# Fitting a minibinder to a MazG domain

A tyrosine stands out from a helical surface otherwise rich in leucine, isoleucine and alanine. That surface is the binding site on our target, a Bacteroidota protein annotated as containing the putative catalytic core domain of the NTP pyrophosphohydrolase MazG.

The target sequence: MHYKGYGKHTQEELEQIIDELQNEKTDLEFTYKKEHAMLNELTQLIRDIYYAAKGFENDKELKAEDIARNISKNIEMFSRQYGFRL

The starting design, an 85-residue minibinder: MSSISDQLAYLYALVRFIARLLEAAKAGELSPESEEAIDRLVDEYIEREDVESYFPRSLSRRDREAIKEDGREIARVIVKMLRSL

Modelled complex:
């Protein structure tokens, strides 16, 4: 097979590959930052739920229906923010 | 837990489980007759909800069991709290 190796065709192929790699890198960086933020917020949400319910055992002035309502509200807010479907 | 995606799937499963637990409690479906019945009721609910269906298939059996134990402990605390209503 005869290749007419003018650098323009090779350069254009390399430039397309570089552009595709740069786009992939940008997409991965965005996905990583979003996932990391979501991980941190989910972790905190679960800790908040556990300690809110656990705190009821130690404070007789707390009302279970208020705690349950706040837990449900916090889950709903998270679901709306991240498109999380329950 | 080895990847961020696996950790997210774990936390999603727990939050989804808690949300459904609260809805079941509002419907009167989680009313243990005593504190001794709480563990049994929670175990029955975990099985009914098929919590493992939320897990990515790549999770090991050890990780799946750990997720279920975390969910069981959270559920125990919530059910105990809601029993006082």
């Amino acid at each position: 097979m005869h290749y007419k190796g003018y650098g323009k065709h090779t350069q254009e192929e390399l430039e397309q590959i570089i552009d595709e790699l740069q786009n992939e890198k940008t997409d991965l960086e965005f996905t990583y930052k979003k996932e990391h933020a979501m991980l941190n917020e989910l972790t905190q949400l679960i800790r908040d739920i556990y300690y809110a319910a656990k705190g009821f055992e130690n404070d007789k002035e707390l009302k279970a229906e208020d705690i349950a309502r706040n837990i449900s509200k916090n889950i709903e807010m998270f679901s709306r923010q991240y498109g999380f479907r329950l | 837990m080895s990847s961020i995606s696996d950790q997210l799937a774990y936390l999603y499963a727990l939050v989804r489980f808690i949300a459904r637990l609260l809805e079941a409690a509002k419907a009167g479906e989680l009313s243990p007759e005593s504190e001794e019945a709480i563990d049994r009721l929670v175990d029955e609910y975990i099985e009914r909800e098929d919590v493992e269906s939320y897990f990515p298939r790549s999770l090991s059996r050890r990780d799946r069991e750990a997720i279920k134990e975390d969910g069981r402990e959270i559920a125990r605390v919530i059910v105990k709290m809601l029993r006082s209503l």

Every structure and binding effect here comes from a prediction model, and none from an experiment.

The binder's helix 1 lies along target L39, L42 and I46 and reaches I75 and F84. Its helix 3 covers the tyrosine, target Y50, along with A53, F56 and A64. Mutations are always in the binder, and each variant is compared with the parent sequence, the best design up to that point.

## K26M

Binder K26, on helix 1, only grazes target S72. Replacing it with methionine is predicted to stabilize the complex.

M26 rests against target A68. Methionine is long and flexible like lysine but uncharged, which probably suits the alanine's methyl group. K26M joins the parent sequence.

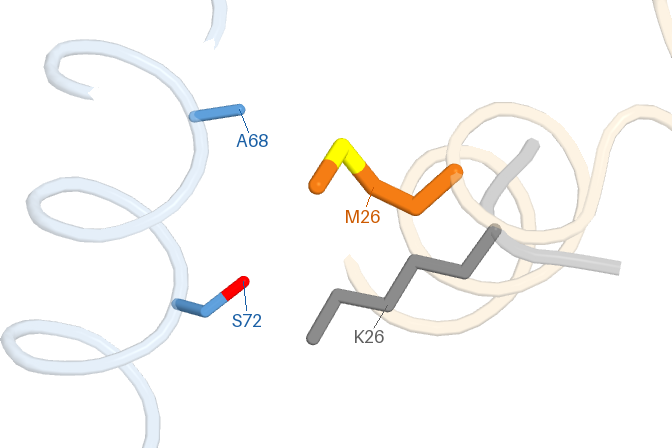
K26M beside target A68 and S72, with the old side chain in gray, the new one in orange and target residues in blue. These views use one predicted model apiece and draw its polar contacts as dashes; only those that persist from model to model count as bonds in the text.

## I78F/K80E

On helix 3, I78 lightly touches target I49 and A53, while K80 forms a salt bridge with target E57. The pair is predicted to destabilize the complex severely.

The model finds no reliable binding arrangement. Glutamate would turn an attraction to E57 into a repulsion, and phenylalanine may be too bulky, but their effects cannot be separated. Neither is kept.

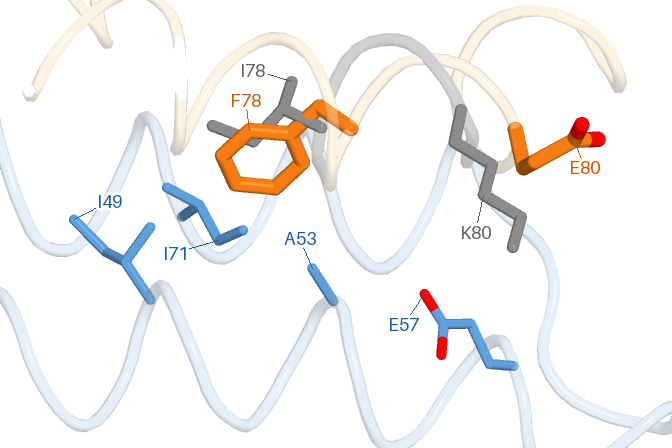
I78F/K80E with target I49, A53, E57 and I71.

## I4A/V77T

Binder I4 sits against target Y32 and E35, and V77 against target Y50, A53 and K54. Together these mutations bring a large predicted destabilization.

A4 barely reaches E35, while T77 keeps valine's neighbors. The cost could come from lost packing at position 4, from a polar hydroxyl in the snug spot at 77, or from both. The parent sequence stands.

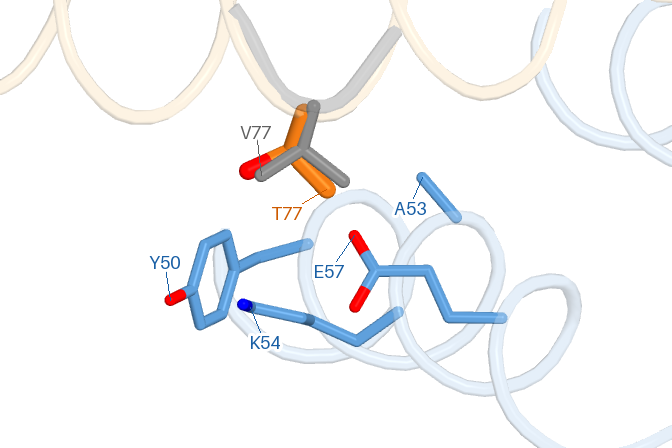
V77T among target Y50, A53, K54 and E57.

## L8A/S84Y

Binder L8 nestles among target E35, M38 and L39, and S84 lies against target F56. This variant is predicted to destabilize the complex and is set aside.

A8 only brushes M38, L39 and L42, and Y84 finds no partner beyond F56. Binder V15 also loses target L86, and the K80 salt bridge disappears. Shrinking the leucine plausibly leaves a gap, though the tyrosine may share the blame.

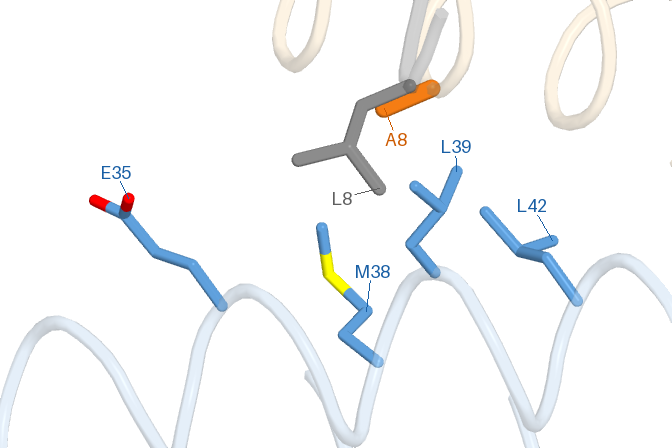
L8A near target E35, M38, L39 and L42.

## L8E/I74W

Here L8 gives up its place by target E35, M38 and L39 to glutamate, while I74, in loose contact with target I46, I49 and Y50, becomes tryptophan. The prediction is a sharp destabilization.

No dependable pose emerges. Glutamate would bring negative charge to a greasy patch beside acidic E35, and tryptophan may overfill its space. Both are dropped.

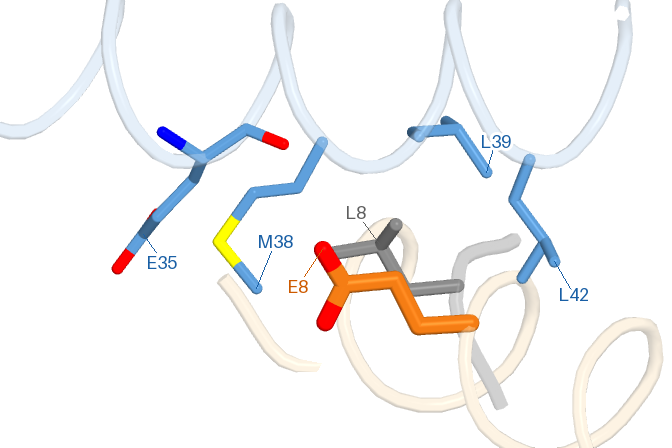
L8E with target E35, M38, L39 and L42.

## M81F

Binder M81 reaches into a pocket formed by target A53, F56, A64, I67 and A68. Phenylalanine here is predicted to destabilize the complex greatly.

The model cannot place the binder with confidence, and this time a single mutation is responsible. Both residues are hydrophobic, so shape is the likely issue: methionine can bend to fit where a rigid ring cannot. M81 stays.

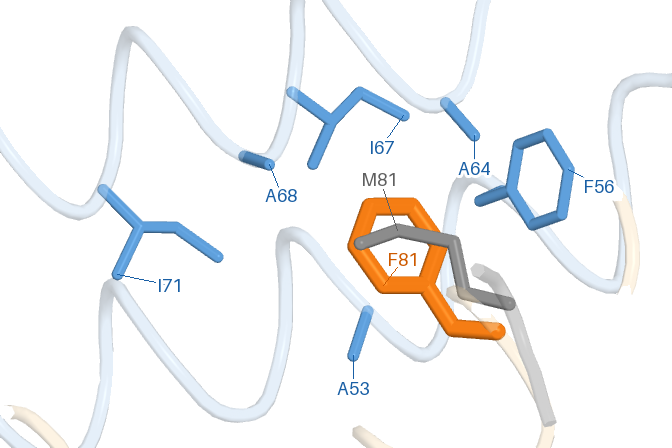
M81F at target A53, F56, A64, I67, A68 and I71.

## S84T

Binder S84, at the end of helix 3, contacts target F56. With threonine, predicted stability is essentially unchanged.

T84 touches the same ring, and its extra methyl group appears to add little. The parent sequence keeps serine.

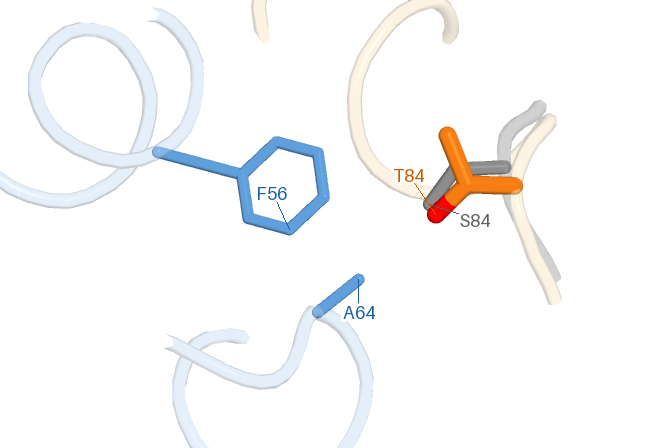
S84T next to target F56 and A64.

## L8R/M81V

This variant changes both L8, which meets target E35, M38 and L39, and M81, which fills the pocket beside target F56. It is predicted to destabilize the complex heavily.

There is no trustworthy pose to inspect. Arginine might pair with E35 but would bring charge to M38 and L39, and valine is probably too short to replace methionine. Neither carries forward.

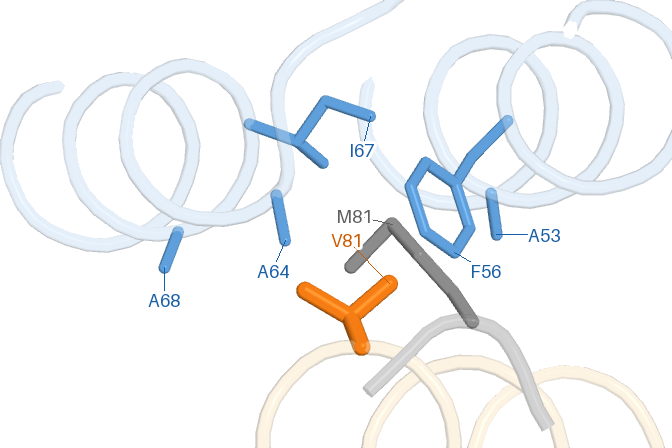
M81V with target A53, F56, A64, I67 and A68.

## Y12I/I74F

Binder Y12 lies on target F84 and L86 and hydrogen bonds to the backbone of target R85. I74 has only glancing contact with target I46, I49 and Y50. The combination is predicted to stabilize the complex.

I12 fits against target M38 and F84, and F74 presses properly on I46, I49 and Y50, suggesting that the ring fills previously empty space. Binder R16 now makes the hydrogen bond to the R85 backbone, and binder E73 leans on Y50 and hydrogen bonds to it. Binder V15 loses target L45 and L86. The credit cannot be divided, and both mutations enter the parent sequence.

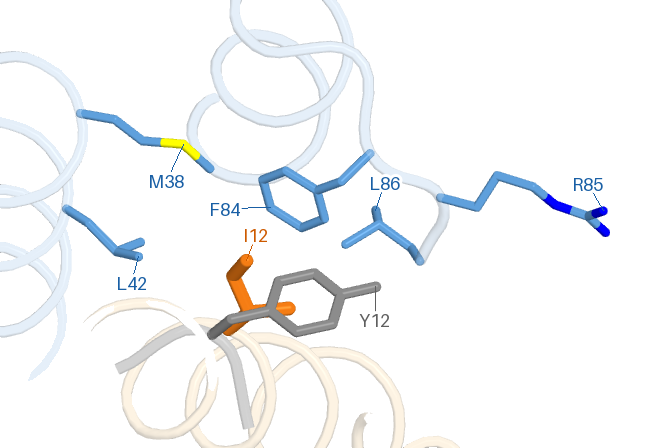
Y12I among target M38, L42, F84, R85 and L86.

## R20V/I78D

Binder R20 hydrogen bonds to the backbone of target L86, and I78 just brushes target A53. A large destabilization is predicted for the pair.

V20 has no lasting target contact, while D78 sets a carboxylate against nonpolar A53. Binder E73 also lets go of target Y50, and F74 of target I46. The missing hydrogen bond and a poorly accommodated charge could each contribute, and both mutations are discarded.

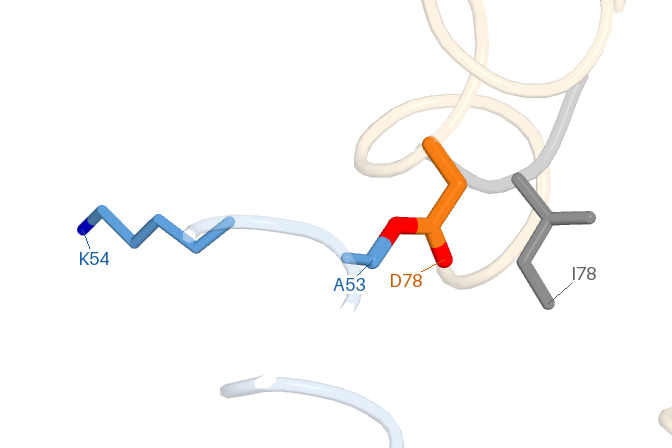
I78D near target A53 and K54.

## M81F with I12 and F74 in place

In the updated parent sequence, M81 still contacts target A53, F56, A64, I67 and A68. Phenylalanine is again predicted to destabilize the complex severely.

As before, no convincing pose appears. The changes elsewhere do not seem to have made room for a ring, so methionine remains.

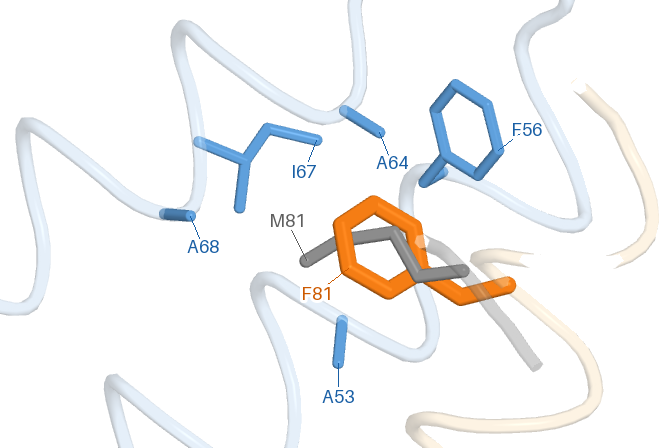
M81F with target A53, F56, A64, I67 and A68.

## E73S

Binder E73 both rests on target Y50 and hydrogen bonds to it. Shortening it to serine is predicted to destabilize the complex greatly.

S73 makes no consistent contact with the target. Serine can form hydrogen bonds but is probably too short to reach this tyrosine. With nothing else mutated, the result is good evidence for keeping E73.

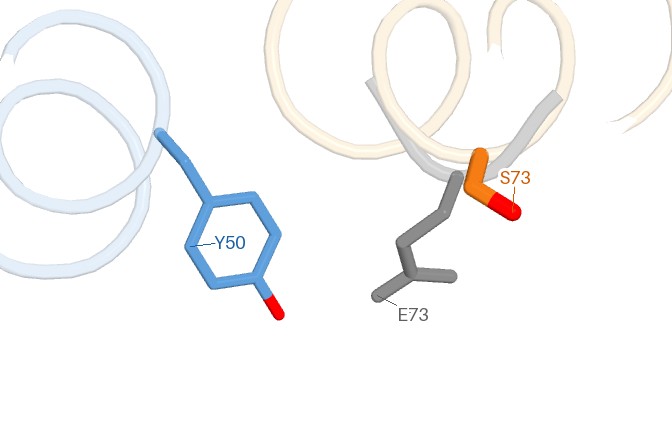
E73S opposite target Y50.

## F74Y/V77A

Both residues flank target Y50: F74 also contacts target I46 and I49, and V77 target A53 and K54. The modelled complex is strongly destabilized by this pair.

Y74 loses I49, while A77 loses Y50 and only skims A53 and K54. Binder V15 also parts from target I75. The added hydroxyl may sit poorly among the isoleucines, and alanine likely leaves a void. The parent sequence is retained.

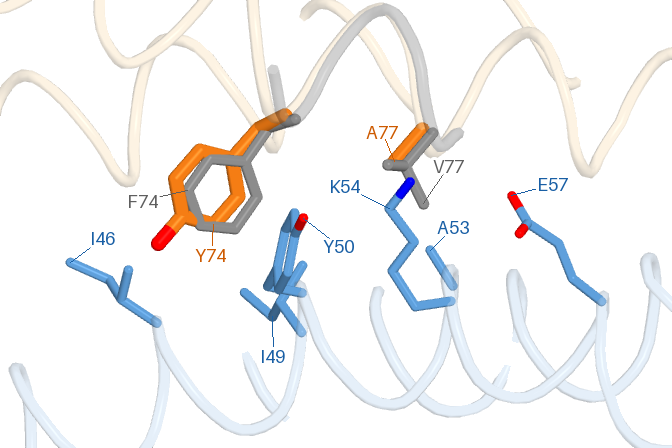
F74Y/V77A with target I46, I49, Y50, A53, K54 and E57.

## R16Y/V77H

Binder R16 hydrogen bonds to the target R85 backbone and lies against target L86, while V77 sits by target Y50, A53 and K54. These mutations are predicted to destabilize the complex drastically.

The binder's placement becomes uncertain. Tyrosine may be unable to reproduce arginine's backbone bond, and histidine is larger and more polar than valine. Neither is adopted.

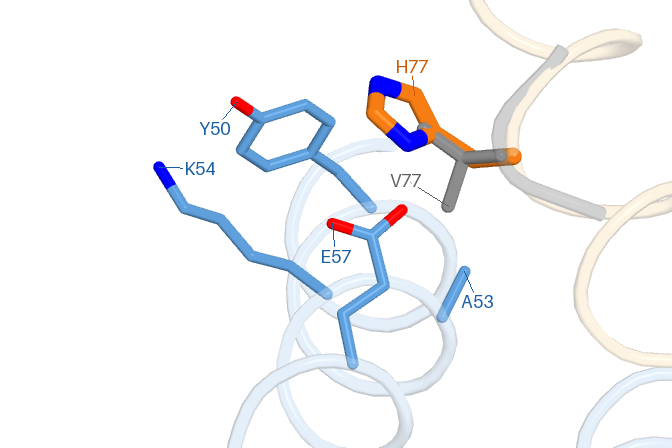
V77H with target Y50, A53, K54 and E57.

## I12L

Binder I12 contacts target M38 and F84. Its isomer leucine is predicted to destabilize the complex.

L12 keeps those neighbors and adds target L42 and F78, so the contacts do not explain the loss. Touching more of the target need not mean fitting it better, and I12 stays.

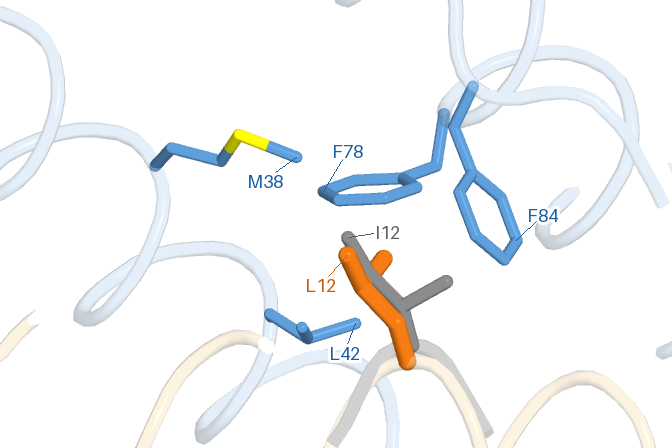
I12L among target M38, L42, F78 and F84.

## S5E/A19Y

On helix 1, S5 grazes target E35 and A19 touches target I75. This pair is predicted to stabilize the complex.

Y19 spreads across target S72, I75, E76 and L86 and hydrogen bonds to E76. E5 lands near the like charge of E35, which would normally be unfavorable. The tyrosine is therefore the likelier source of the gain, although it is never tested alone. Both join the parent sequence.

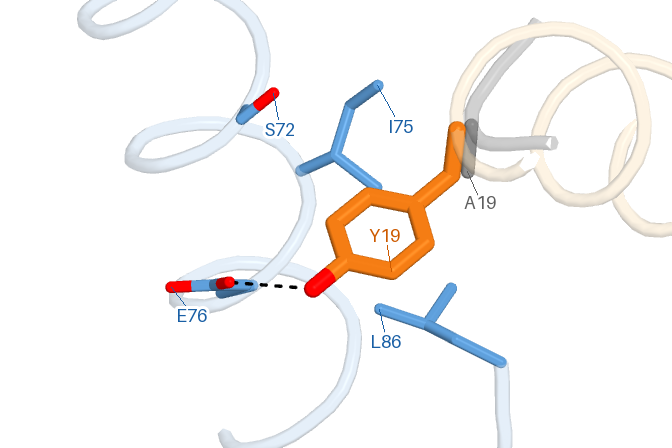
A19Y with target S72, I75, E76 and L86.

## L8V/V15F

Binder L8 contacts target E35, M38 and L39, and V15 contacts target L42, I46, I75 and F84. For this variant the prediction is a less stable complex.

V8 loses E35. F15 gains target L45 and I49 but gives up F84, and binder I18 picks up target I75. The shorter valine may pack less well, or the ring may crowd the interface. The parent sequence is unchanged.

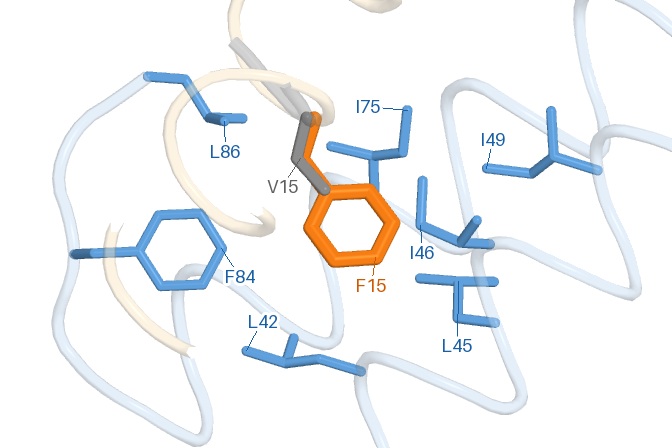
V15F among target L42, L45, I46, I49, I75, F84 and L86.

## Q7R/M81F

Binder Q7 lies on target L39, and M81 occupies its pocket between target A53, F56, A64, I67 and A68. The pair is predicted to destabilize the complex sharply.

R7 still touches L39. F81 enters the pocket but misses A68, and binder E73 and V77 both lose target Y50. The ring may be displacing helix 3, which would fit the results for M81F alone. Neither mutation is kept.

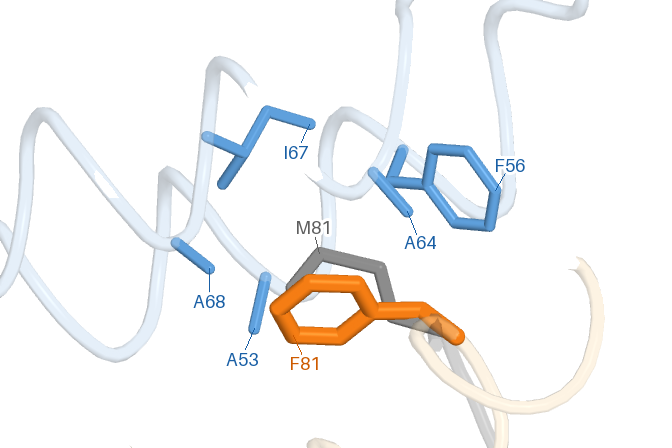
M81F alongside target A53, F56, A64, I67 and A68.

## Y19S/M81Y

Binder Y19 covers target S72, I75, E76 and L86, hydrogen bonding to E76, while M81 fills the pocket by target F56. A major destabilization is predicted here.

The model settles on no credible arrangement. Serine would give up most of the tyrosine's reach, and Y81 probably shares phenylalanine's shape problem. Both are rejected.

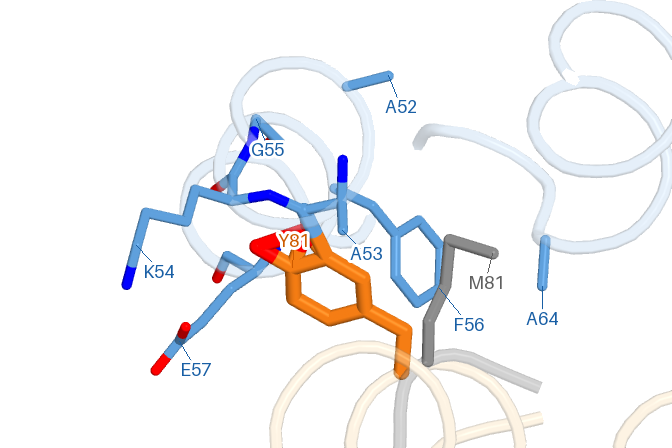
M81Y near target A52, A53, K54, G55, F56, E57 and A64.

## The final design

The best design carries S5E/Y12I/A19Y/K26M/I74F. It is predicted to form a far more stable complex than the starting design, and the model is confident in its interface.

The final sequence: MSSIEDQLAYLIALVRFIYRLLEAAMAGELSPESEEAIDRLVDEYIEREDVESYFPRSLSRRDREAIKEDGREFARVIVKMLRSL

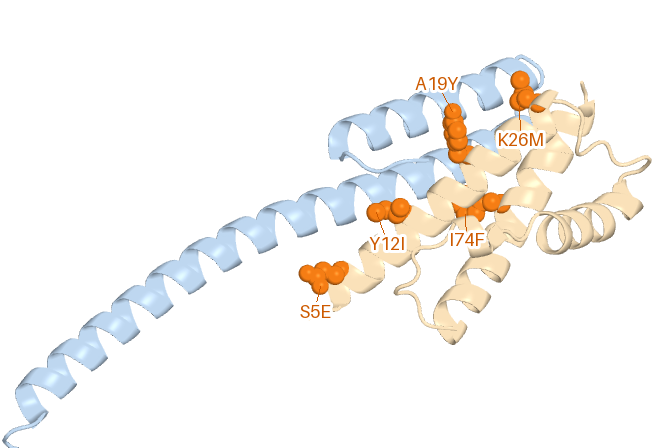
The final complex, with the target in pale blue, the binder in pale orange and the side chains that differ from the start as orange spheres.

## What this target wants

The predictions favor a closely fitted hydrophobic core with polar contacts at its edges. The firmest evidence, from single mutations, supports flexible methionine at binder position 81 in the pocket by target F56, glutamate at 73 reaching target Y50, isoleucine over leucine at 12, and methionine over lysine at 26. Position 84 accepts serine or threonine.

Paired mutations suggest leucine at binder position 8 against target M38 and L39, valine at 15 and 77, phenylalanine at 74 against target I46, I49 and Y50, and tyrosine at 19 reaching target E76. They are also consistent with keeping binder R16 and R20 on the backbone of the target's tail, and K80 opposite target E57. Binder L11, L14, I18 and L22 complete the core but are untested.

The predictions argue most clearly against a ring at position 81 or shortening E73 to serine. More tentatively, they disfavor charge at 8 or 78, smaller side chains at 8 or 77, and polar ones at 74 or 77.